# Side-chain substitutions in a minibinder against a putative archaeal rRNA methyltransferase

The site on this target, a putative ribosomal RNA large subunit methyltransferase H from Archaea, poses a problem of mixed chemistry. Its helices and loops place methionines, leucines and aromatic rings close to acidic and basic side chains. A binder has to cover nonpolar surface while leaving the polar groups either paired or exposed to water.

Target sequence: MYMGRIIVHLHGRPSDKKMAGLIEDYSSRLKSKVKIEIHNSKLSTEDYISKLPENTILLDEGGEMMSSFEFSKRFEEWVIQTEDTNLAIGPADGFSKGHNHRTISLSPMTFPHELAAVMLIEQLYRSYEISRGSSYHRA

The starting design is a 71-residue minibinder that meets the target with an N-terminal loop and two helices.

Starting sequence: MSEEERDDRISAASIRTLMSAVRKAIKKLESSPKANSPSNKKQLQRLREFLKALEAQLEAVIEAEEEEEEQ

Computed backbone of the complex, before any changes:
């Protein structure tokens, strides 16, 4: 039975080298469970959204707020299902209204979208560590 | 520690880099003229909670790295 992957979509490559390095390091620890899909930074917000799978969940500050515990329970569902899960970080200006995607919020962040991307990927990493009972995360 | 856990473990250096970025975000909000607004207070609380989670994660990773060095 094929298990789906979690695909994190970014609008453009992170320009801050430290943020790019964090995204790479955290995501590399997730190996085949998480993939990063980087879209052309020159895409308009509409064109970026149009390239996303229809079932993609957008991270948006006005979306459904999730605690880390709630997120980890969703992560457990995502990694055992057969379908891919698509999560998208918006461009710097955020997502416009008028789309039909579900939205979630991990934090009411108004900071650079690159820090939001790192926070999402760290949350995915933390969820993975919790799900497998890793010793160093059991503080 | 299993070989899989060792291969998948984030480095202490990466956690420290992220903590530095979060601290900078906190300082920027604290120095804002709107630092006491409800929106900024909520953001500060979330960032401080995140920083505390990273601190706990850092402690666990440092202990794991020290154990590896002793072997």
């Amino acid at each position: 039975m094929y298990m789906g992957r979690i695909i994190v979509h970014l609008h453009g490559r992170p320009s801050d080298k430290k943020m790019a390095g964090l995204i790479e390091d955290y995501s590399s620890r997730l190996k085949s469970k998480v993939k990063i899909e980087i879209h052309n930074s020159k895409l308009s917000t509409e064109d970026y959204i149009s390239k996303l799978p229809e079932n993609t969940i957008l991270l948006d500050e006005g979306g459904e707020m999730m605690s880390s515990f709630e997120f980890s329970k969703r992560f457990e569902e995502w990694v055992i299902q057969t379908e891919d899960t698509n999560l998208a970080i918006g461009p710097a200006d955020g997502f416009s209204k008028g789309h039909n995607h579900r939205t979630i919020s991990l934090s009411p962040m108004t900071f650079p979208h690159e820090l939001a991307a790192v926070m999402l990927i760290e949350q995915l990493y933390r969820s993975y560590e919790i799900s497998r009972g890793s010793s160093y995360h059991r503080a | 520690m299993s070989e899989e856990e060792r291969d998948d473990r984030i480095s202490a250096a990466s956690i420290r880099t992220l903590m530095s970025a979060v601290r900078k975000a906190i300082k920027k909000l604290e120095s804002s003229p709107k630092a006491n607004s409800p929106s900024n207070k909520k953001q500060l609380q979330r960032l401080r909670e995140f920083l505390k989670a990273l601190e706990a994660q850092l402690e666990a990773v440092i202990e794991a790295e020290e154990e590896e060095e002793e072997q």

Each candidate is made from, and compared with, the best design so far, called the parent. All substitutions are in the binder. The structures and binding effects are computed predictions, and experiments could show something different.

## 1. Q43I

Q43I is best read as neutral for predicted binding. In helix 2, Q43 rests against target P108 and hydrogen-bonds to target T110. Isoleucine gives up that bond and makes nonpolar contact with target P108, T110 and F111. The added packing may simply offset the lost polar interaction. The starting design remains the parent.

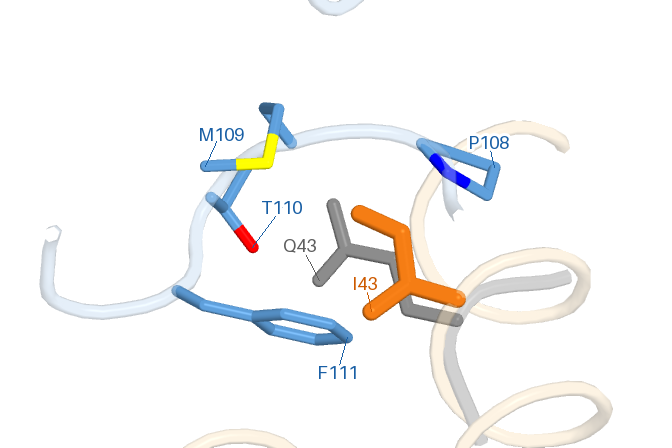
Q43I beside target P108, M109, T110 and F111, with the old side chain in gray, the new one in orange and target residues in blue. These views use one predicted model apiece and draw its polar contacts as dashes; some don't hold up in repeat predictions, and the text doesn't count them.

## 2. E4Y

If E4Y is applied, binding is predicted to stay flat. E4, in the N-terminal loop, only grazes target Y128 and R132, and the tyrosine finds no lasting partner. Binder E5 stops packing against target R132, as does binder D8 against target Y128, which suggests that these contacts contribute little. The substitution is not kept.

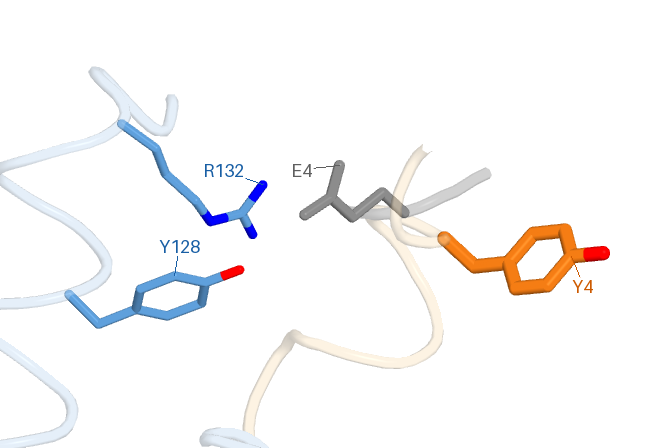
E4Y with target Y128 and R132.

## 3. E4Q, I10F, L54I and A60R

The binder with E4Q, I10F, L54I and A60R is predicted to underperform the parent by a wide margin. In the parent, loop residue I10 sits among target D25, Y26 and Y125, and L54 in helix 2 lies against target E122. Binder E4 and A60 are peripheral. The candidate cannot be placed reliably on the target, so there are no new contacts to explain the loss or assign it to one substitution. The parent is retained.

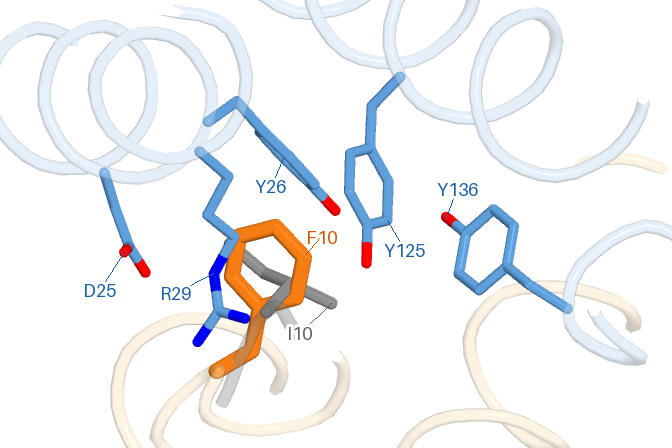
I10F with target D25, Y26, R29, Y125 and Y136.

## 4. D8G

The D8G variant's predicted affinity probably stays level with the parent's. Loop residue D8 forms salt bridges with target K31 and R132 and a hydrogen bond with target Y128. Glycine keeps only a backbone hydrogen bond to target Y125, while binder R9 gains one to target R29. The salt bridges appear dispensable, perhaps because water competes well for such charges. D8G is not carried forward.

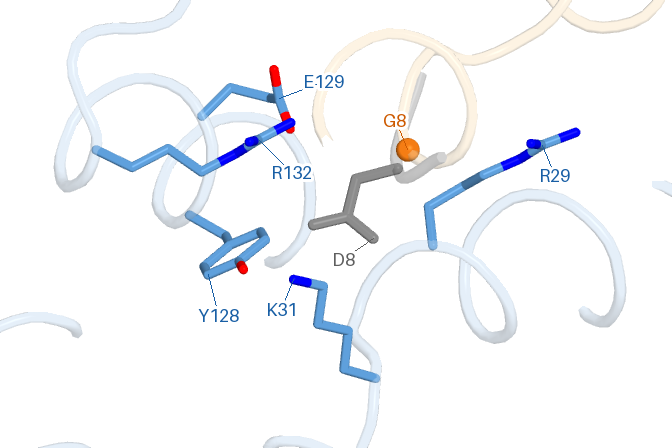
D8G with target R29, K31, Y128, E129 and R132.

## 5. R46F

R46F counts as an upgrade to predicted binding. R46, in helix 2, packs only against target P108, whereas phenylalanine reaches target L106, S107, P108, F111 and M119. An uncharged ring plausibly suits this largely nonpolar patch better than a guanidinium group, which is costly to remove from water. Elsewhere, binder S11 gains a hydrogen bond to target D25, and binder V61 leaves target Y136. This candidate becomes the parent.

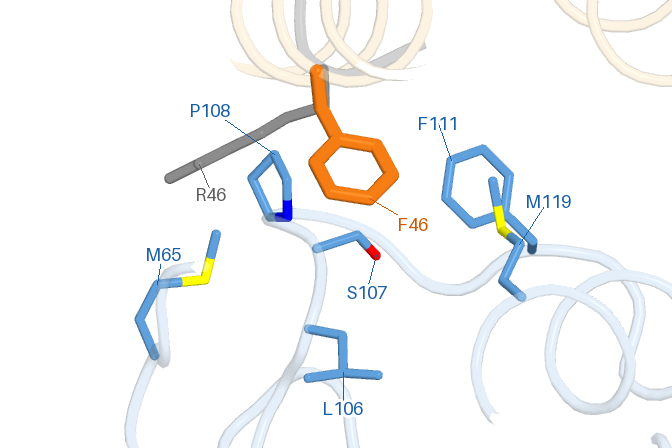
R46F with target M65, L106, S107, P108, F111 and M119.

## 6. D8N, I10E, F46H and A53L

If D8N, I10E, F46H and A53L are applied together, computed binding holds steady. In the binder loop, N8 replaces salt bridges with hydrogen bonds to target R29, K31 and Y125. Binder E10 approaches the like charge of target E122, but hydrogen-bonds to target Y26 and preserves the backbone bond to target Y125. In helix 2, H46 retains only target S107, while L53 newly meets target R126. Gains and losses may cancel, and the parent is unchanged.

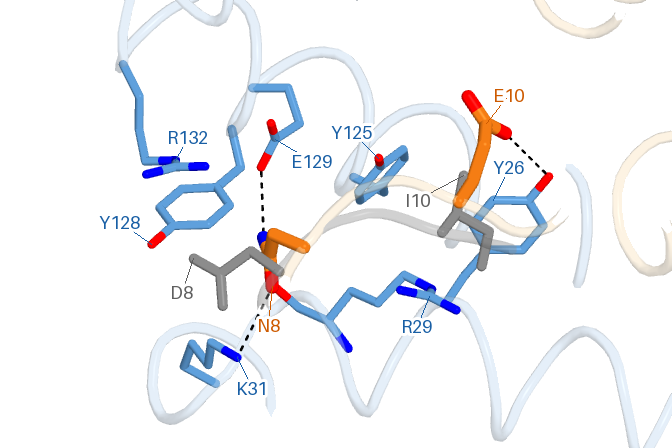
D8N and I10E with target Y26, R29, K31, Y125, Y128, E129 and R132.

## 7. I10V, F46M, F50M and Q57I

The binder with I10V, F46M, F50M and Q57I falls far short of the parent in predicted binding. It also sits differently on the target. Position 10 moves from target D25, Y26 and Y125 to D16 and M19, and position 57 from target Y136 to L115 and V118. Binder M46 extends toward target M65, while binder M50 leaves target E122 and reaches F111. The new contacts apparently do not make up for the original arrangement, although no single substitution can be blamed. None is kept.

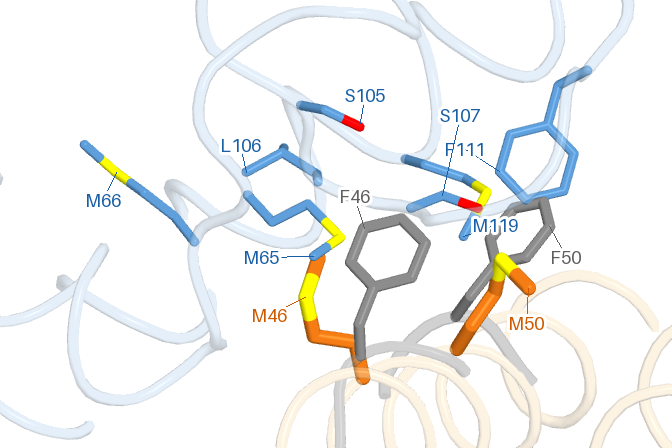
F46M and F50M with target M65, M66, L106, F111 and M119, the old binder superimposed on the new pose.

## 8. I10P

The I10P variant's modelled affinity sinks far below the parent's. Proline still touches target Y26 and Y125, but loses the isoleucine's contact with target D25 and its backbone hydrogen bond to target Y125. Proline has no amide hydrogen and restricts backbone geometry, so a main-chain effect is a likely cause. This fits candidate 6, where glutamate kept the bond and was tolerated alongside other changes. The parent stands.

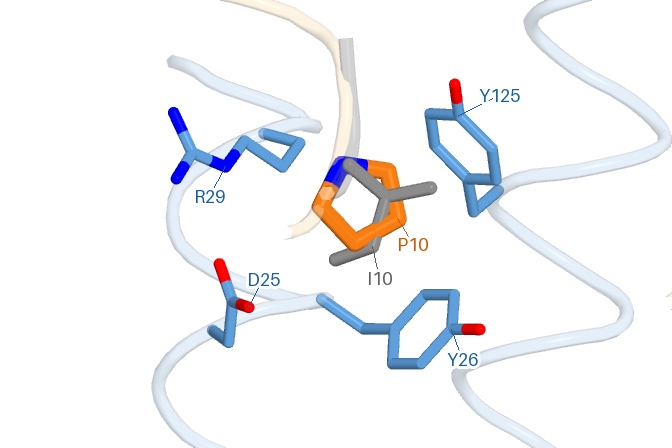
I10P with target D25, Y26, R29 and Y125.

## 9. A60Y

A60Y can be regarded as an improvement in computed binding. A60, late in helix 2, has no stable contact with the target, whereas tyrosine lies against target S135 and Y136. The larger side chain presumably spans a gap that a methyl group cannot. The loop contacts also change: binder D8 loses its salt bridges, while binder R6 pairs with target E129 and lies along target R132 despite their like charges. A60Y joins R46F in the parent.

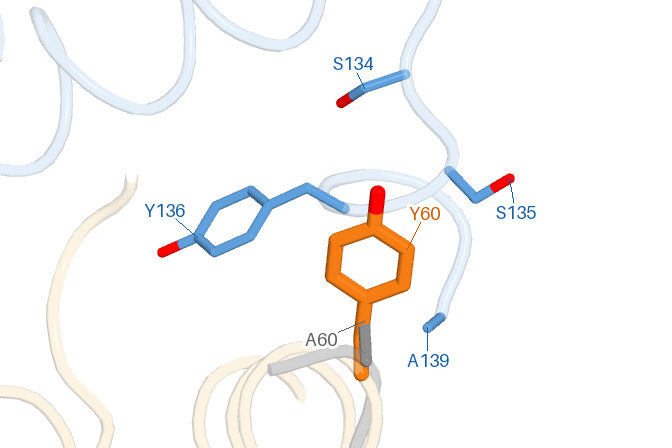
A60Y with target S134, S135, Y136 and A139.

## 10. S39K

If S39K is introduced, binding is expected to remain about the same. S39, in helix 2, just brushes target M109, and the longer lysine packs against it. Binder S14 meanwhile loses its packing with target D25. A flexible chain at the edge of the interface may bury too little surface to matter. S39K is set aside.

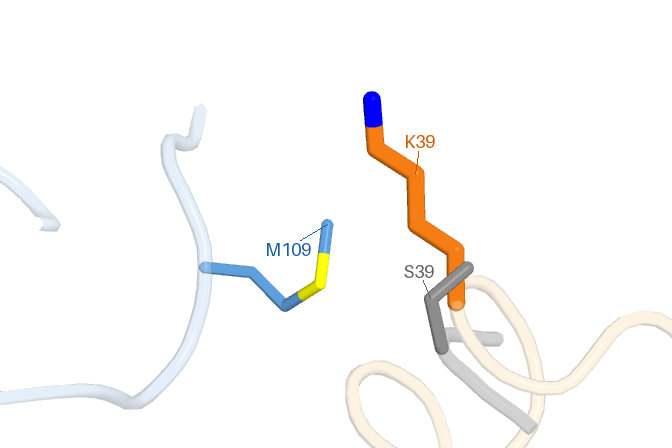
S39K with target M109.

## 11. L18F, Q43A, A53T and A56G

The binder with L18F, Q43A, A53T and A56G is predicted to outbind the parent. In helix 1, F18 keeps the leucine's contacts with target L22, Y26, V118 and E122 and adds target M119. In helix 2, A43 meets target M109 and F111 as the glutamine does, while T53 and G56 only skim target R126 and A139, respectively. Binder A21 gains contact with target M19, and binder F50 loses target E122.

Better filling of a mostly hydrophobic surface by F18 is a reasonable explanation, but no candidate isolates that change. All four substitutions pass into the parent.

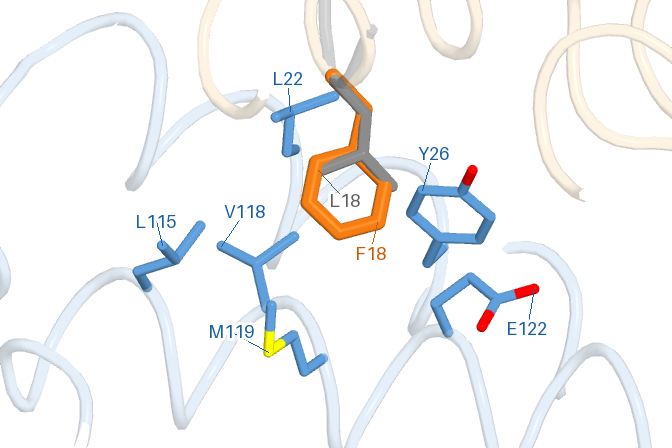
L18F with target L22, Y26, L115, V118, M119 and E122.

## 12. I10P

On this newer parent, the I10P variant's predicted affinity drops steeply. Proline retains target Y26 and Y125, but loses packing with target D25 and Y136 and the backbone hydrogen bond to Y125. Binder R6 also releases target E129 and R132. New contacts from binder S11 and S14 to target D25 do not rescue it. The repeated result supports a backbone requirement at position 10, and isoleucine stays.

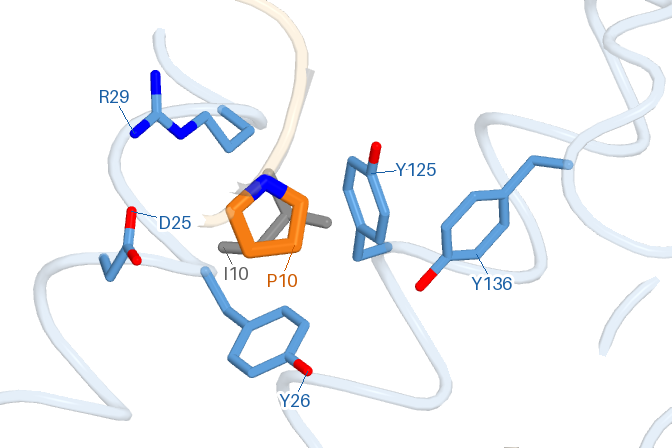
I10P with target D25, Y26, R29, Y125 and Y136.

## 13. V22L

V22L amounts to a neutral substitution for modelled binding. V22, in helix 1, makes no persistent target contact, and leucine only just reaches target L115 and M119. Binder F50 regains target E122, while binder A43 loses target F111. The chemistry is compatible, but the added contact is probably too slight to help. The parent keeps valine.

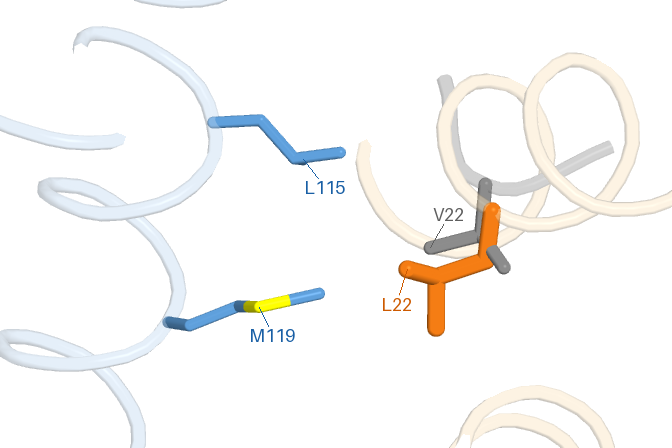
V22L with target L115 and M119.

## 14. R9S

If R9S is applied, predicted binding goes down. Both residues make a backbone hydrogen bond to target R29, so the direct contact does not explain the loss. Nearby, however, binder R6 loses its salt bridge to target E129 and its packing with target R132, and binder D7 loses its salt bridge to target K31. R9 may help hold the loop in a shape that presents these neighbours. Arginine is retained.

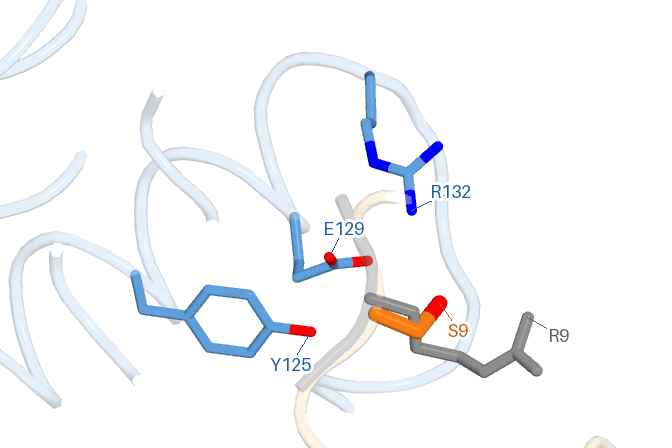
R9S with target Y125, E129 and R132.

## 15. A25E

The binder with A25E matches the parent in computed binding. A25, in helix 1, makes marginal contact with target L115. Glutamate packs against target P112 and L115 but finds no charged partner, and binder S11 loses its hydrogen bond to target D25. The cost of placing a carboxylate beside nonpolar residues may cancel the added packing. A25E is not adopted.

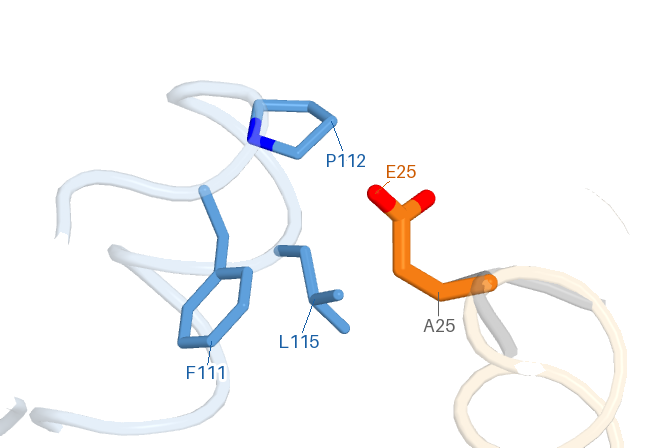
A25E with target F111, P112 and L115.

## 16. D8H, S11G, K42L and V61Y

With D8H, S11G, K42L and V61Y, affinity is predicted to fall well below the parent's. Binder H8 lies against target Y128 and R132 and makes a backbone bond to target Y125, but lacks the aspartate's hydrogen bond to Y128. Binder G11 gives up the serine's bond to target D25, and binder R6 disengages. In helix 2, L42 settles against target P108, while Y61 loses the valine's contact with target Y136. A loosened loop could account for the large loss, but the effects cannot be separated. The set is discarded.

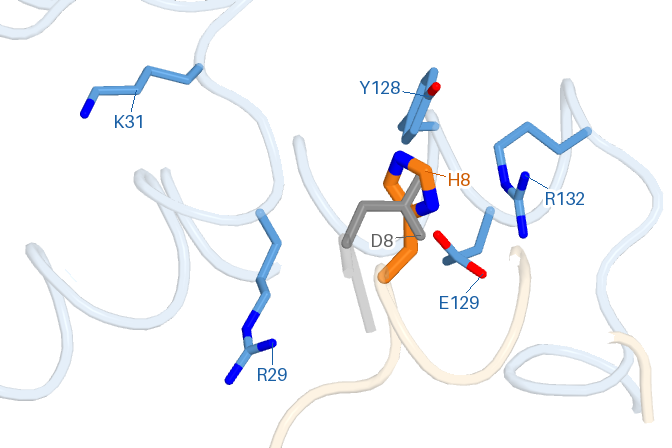
D8H with target R29, K31, Y128, E129 and R132.

## 17. R9Y, I10T, F18Y and Y60F

Together, R9Y, I10T, F18Y and Y60F represent a severe downgrade to predicted binding. In the parent, R9 and I10 make backbone bonds to target R29 and Y125, F18 covers the surface around target V118, and Y60 meets target S135 and Y136. No dependable bound arrangement emerges for the candidate. New hydroxyl groups at the packed positions 10 and 18 could be costly, but without modelled contacts this is conjecture. The parent is unchanged.

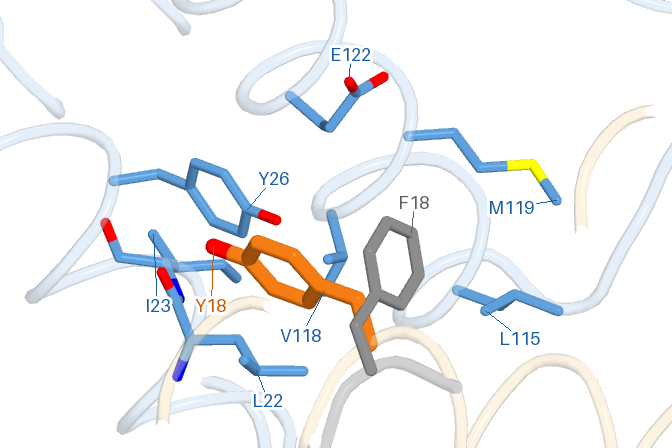
F18Y with target L22, I23, Y26, L115, V118, M119 and E122, the variant superimposed on the parent's pose.

## 18. S11F, I15M, A43E and F46I

If S11F, I15M, A43E and F46I are combined, binding is expected to drop sharply. The binder shifts on the target. Position 11 trades its hydrogen bond to target D25 for packing against target Y136, and position 15 remains marginal. Binder E43 loses target M109 and F111, binder I46 keeps only target P108, and binder R6 detaches. A charge and a smaller, branched side chain may suit the patch around target F111 poorly, though neither is tested alone. Nothing is carried forward.

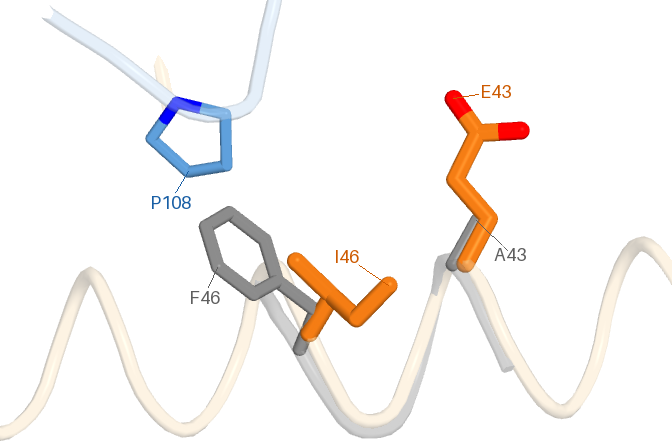
F46I and A43E with target P108, the old binder superimposed on the new pose.

## 19. D7G, R9I, A21K and L47A

The binder with D7G, R9I, A21K and L47A greatly underperforms the parent in modelled binding. Binder K21 keeps the alanine's contact with target M19, reaches target K18 and forms a salt bridge to target D16. Binder G7 and I9 preserve their backbone bonds to target R29, but the loop's salt bridges to target K31 and E129 disappear. Binder A47 still touches target F111, with a smaller side chain. The loop changes resemble those of R9S, so replacing R9 may contribute. The parent is retained.

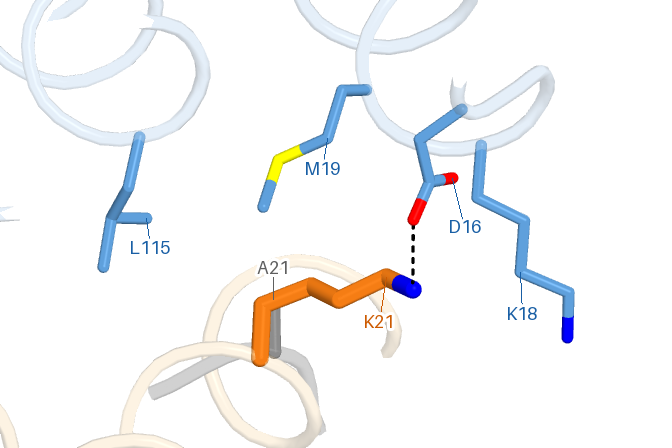
A21K with target D16, K18, M19 and L115.

## The resulting design

The best design overall is candidate 11, which carries L18F, Q43A, R46F, A53T, A56G and A60Y. Its predicted binding is far better than that of the starting design, and its interface is modelled with confidence.

Final sequence: MSEEERDDRISAASIRTFMSAVRKAIKKLESSPKANSPSNKKALQFLREFLKTLEGQLEYVIEAEEEEEEQ

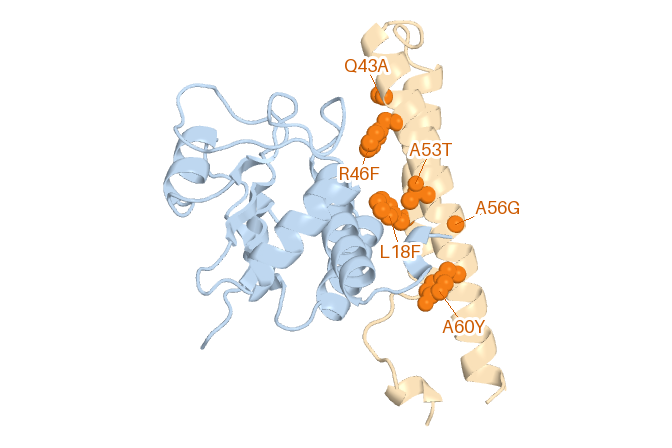
The final complex, with the target in pale blue, the binder in pale orange and side chains that differ from the start as orange spheres.

## What the target wants from a binder

The predictions favor aromatic side chains at three positions on the binder's helices. F46 covers target S107, P108, F111 and M119, and Y60 reaches target S135 and Y136, each supported by a single substitution. F18 lies among target L22, Y26, V118 and M119, although its support comes from a combined change. Around these rings, the nonpolar binder residues A21, A43, L47 and F50 add packing, and binder Q57 hydrogen-bonds to target E122 and Y136.

In the loop, the predictions favor a backbone that can hydrogen-bond to target R29 and Y125. Isoleucine serves well at position 10, and proline should be avoided there. Arginine is preferred to serine at position 9, possibly because it supports the salt bridges from binder R6 and D7 to target E129 and K31.

The substitutions tried singly at binder positions 4, 8, 22, 25, 39 and 43 leave predicted binding about level, so a contact gained or lost need not matter. Changing several interface positions at once is usually costly in these models, and every candidate that moves from the parent's placement, or has no reliable one, is predicted to bind far more weakly.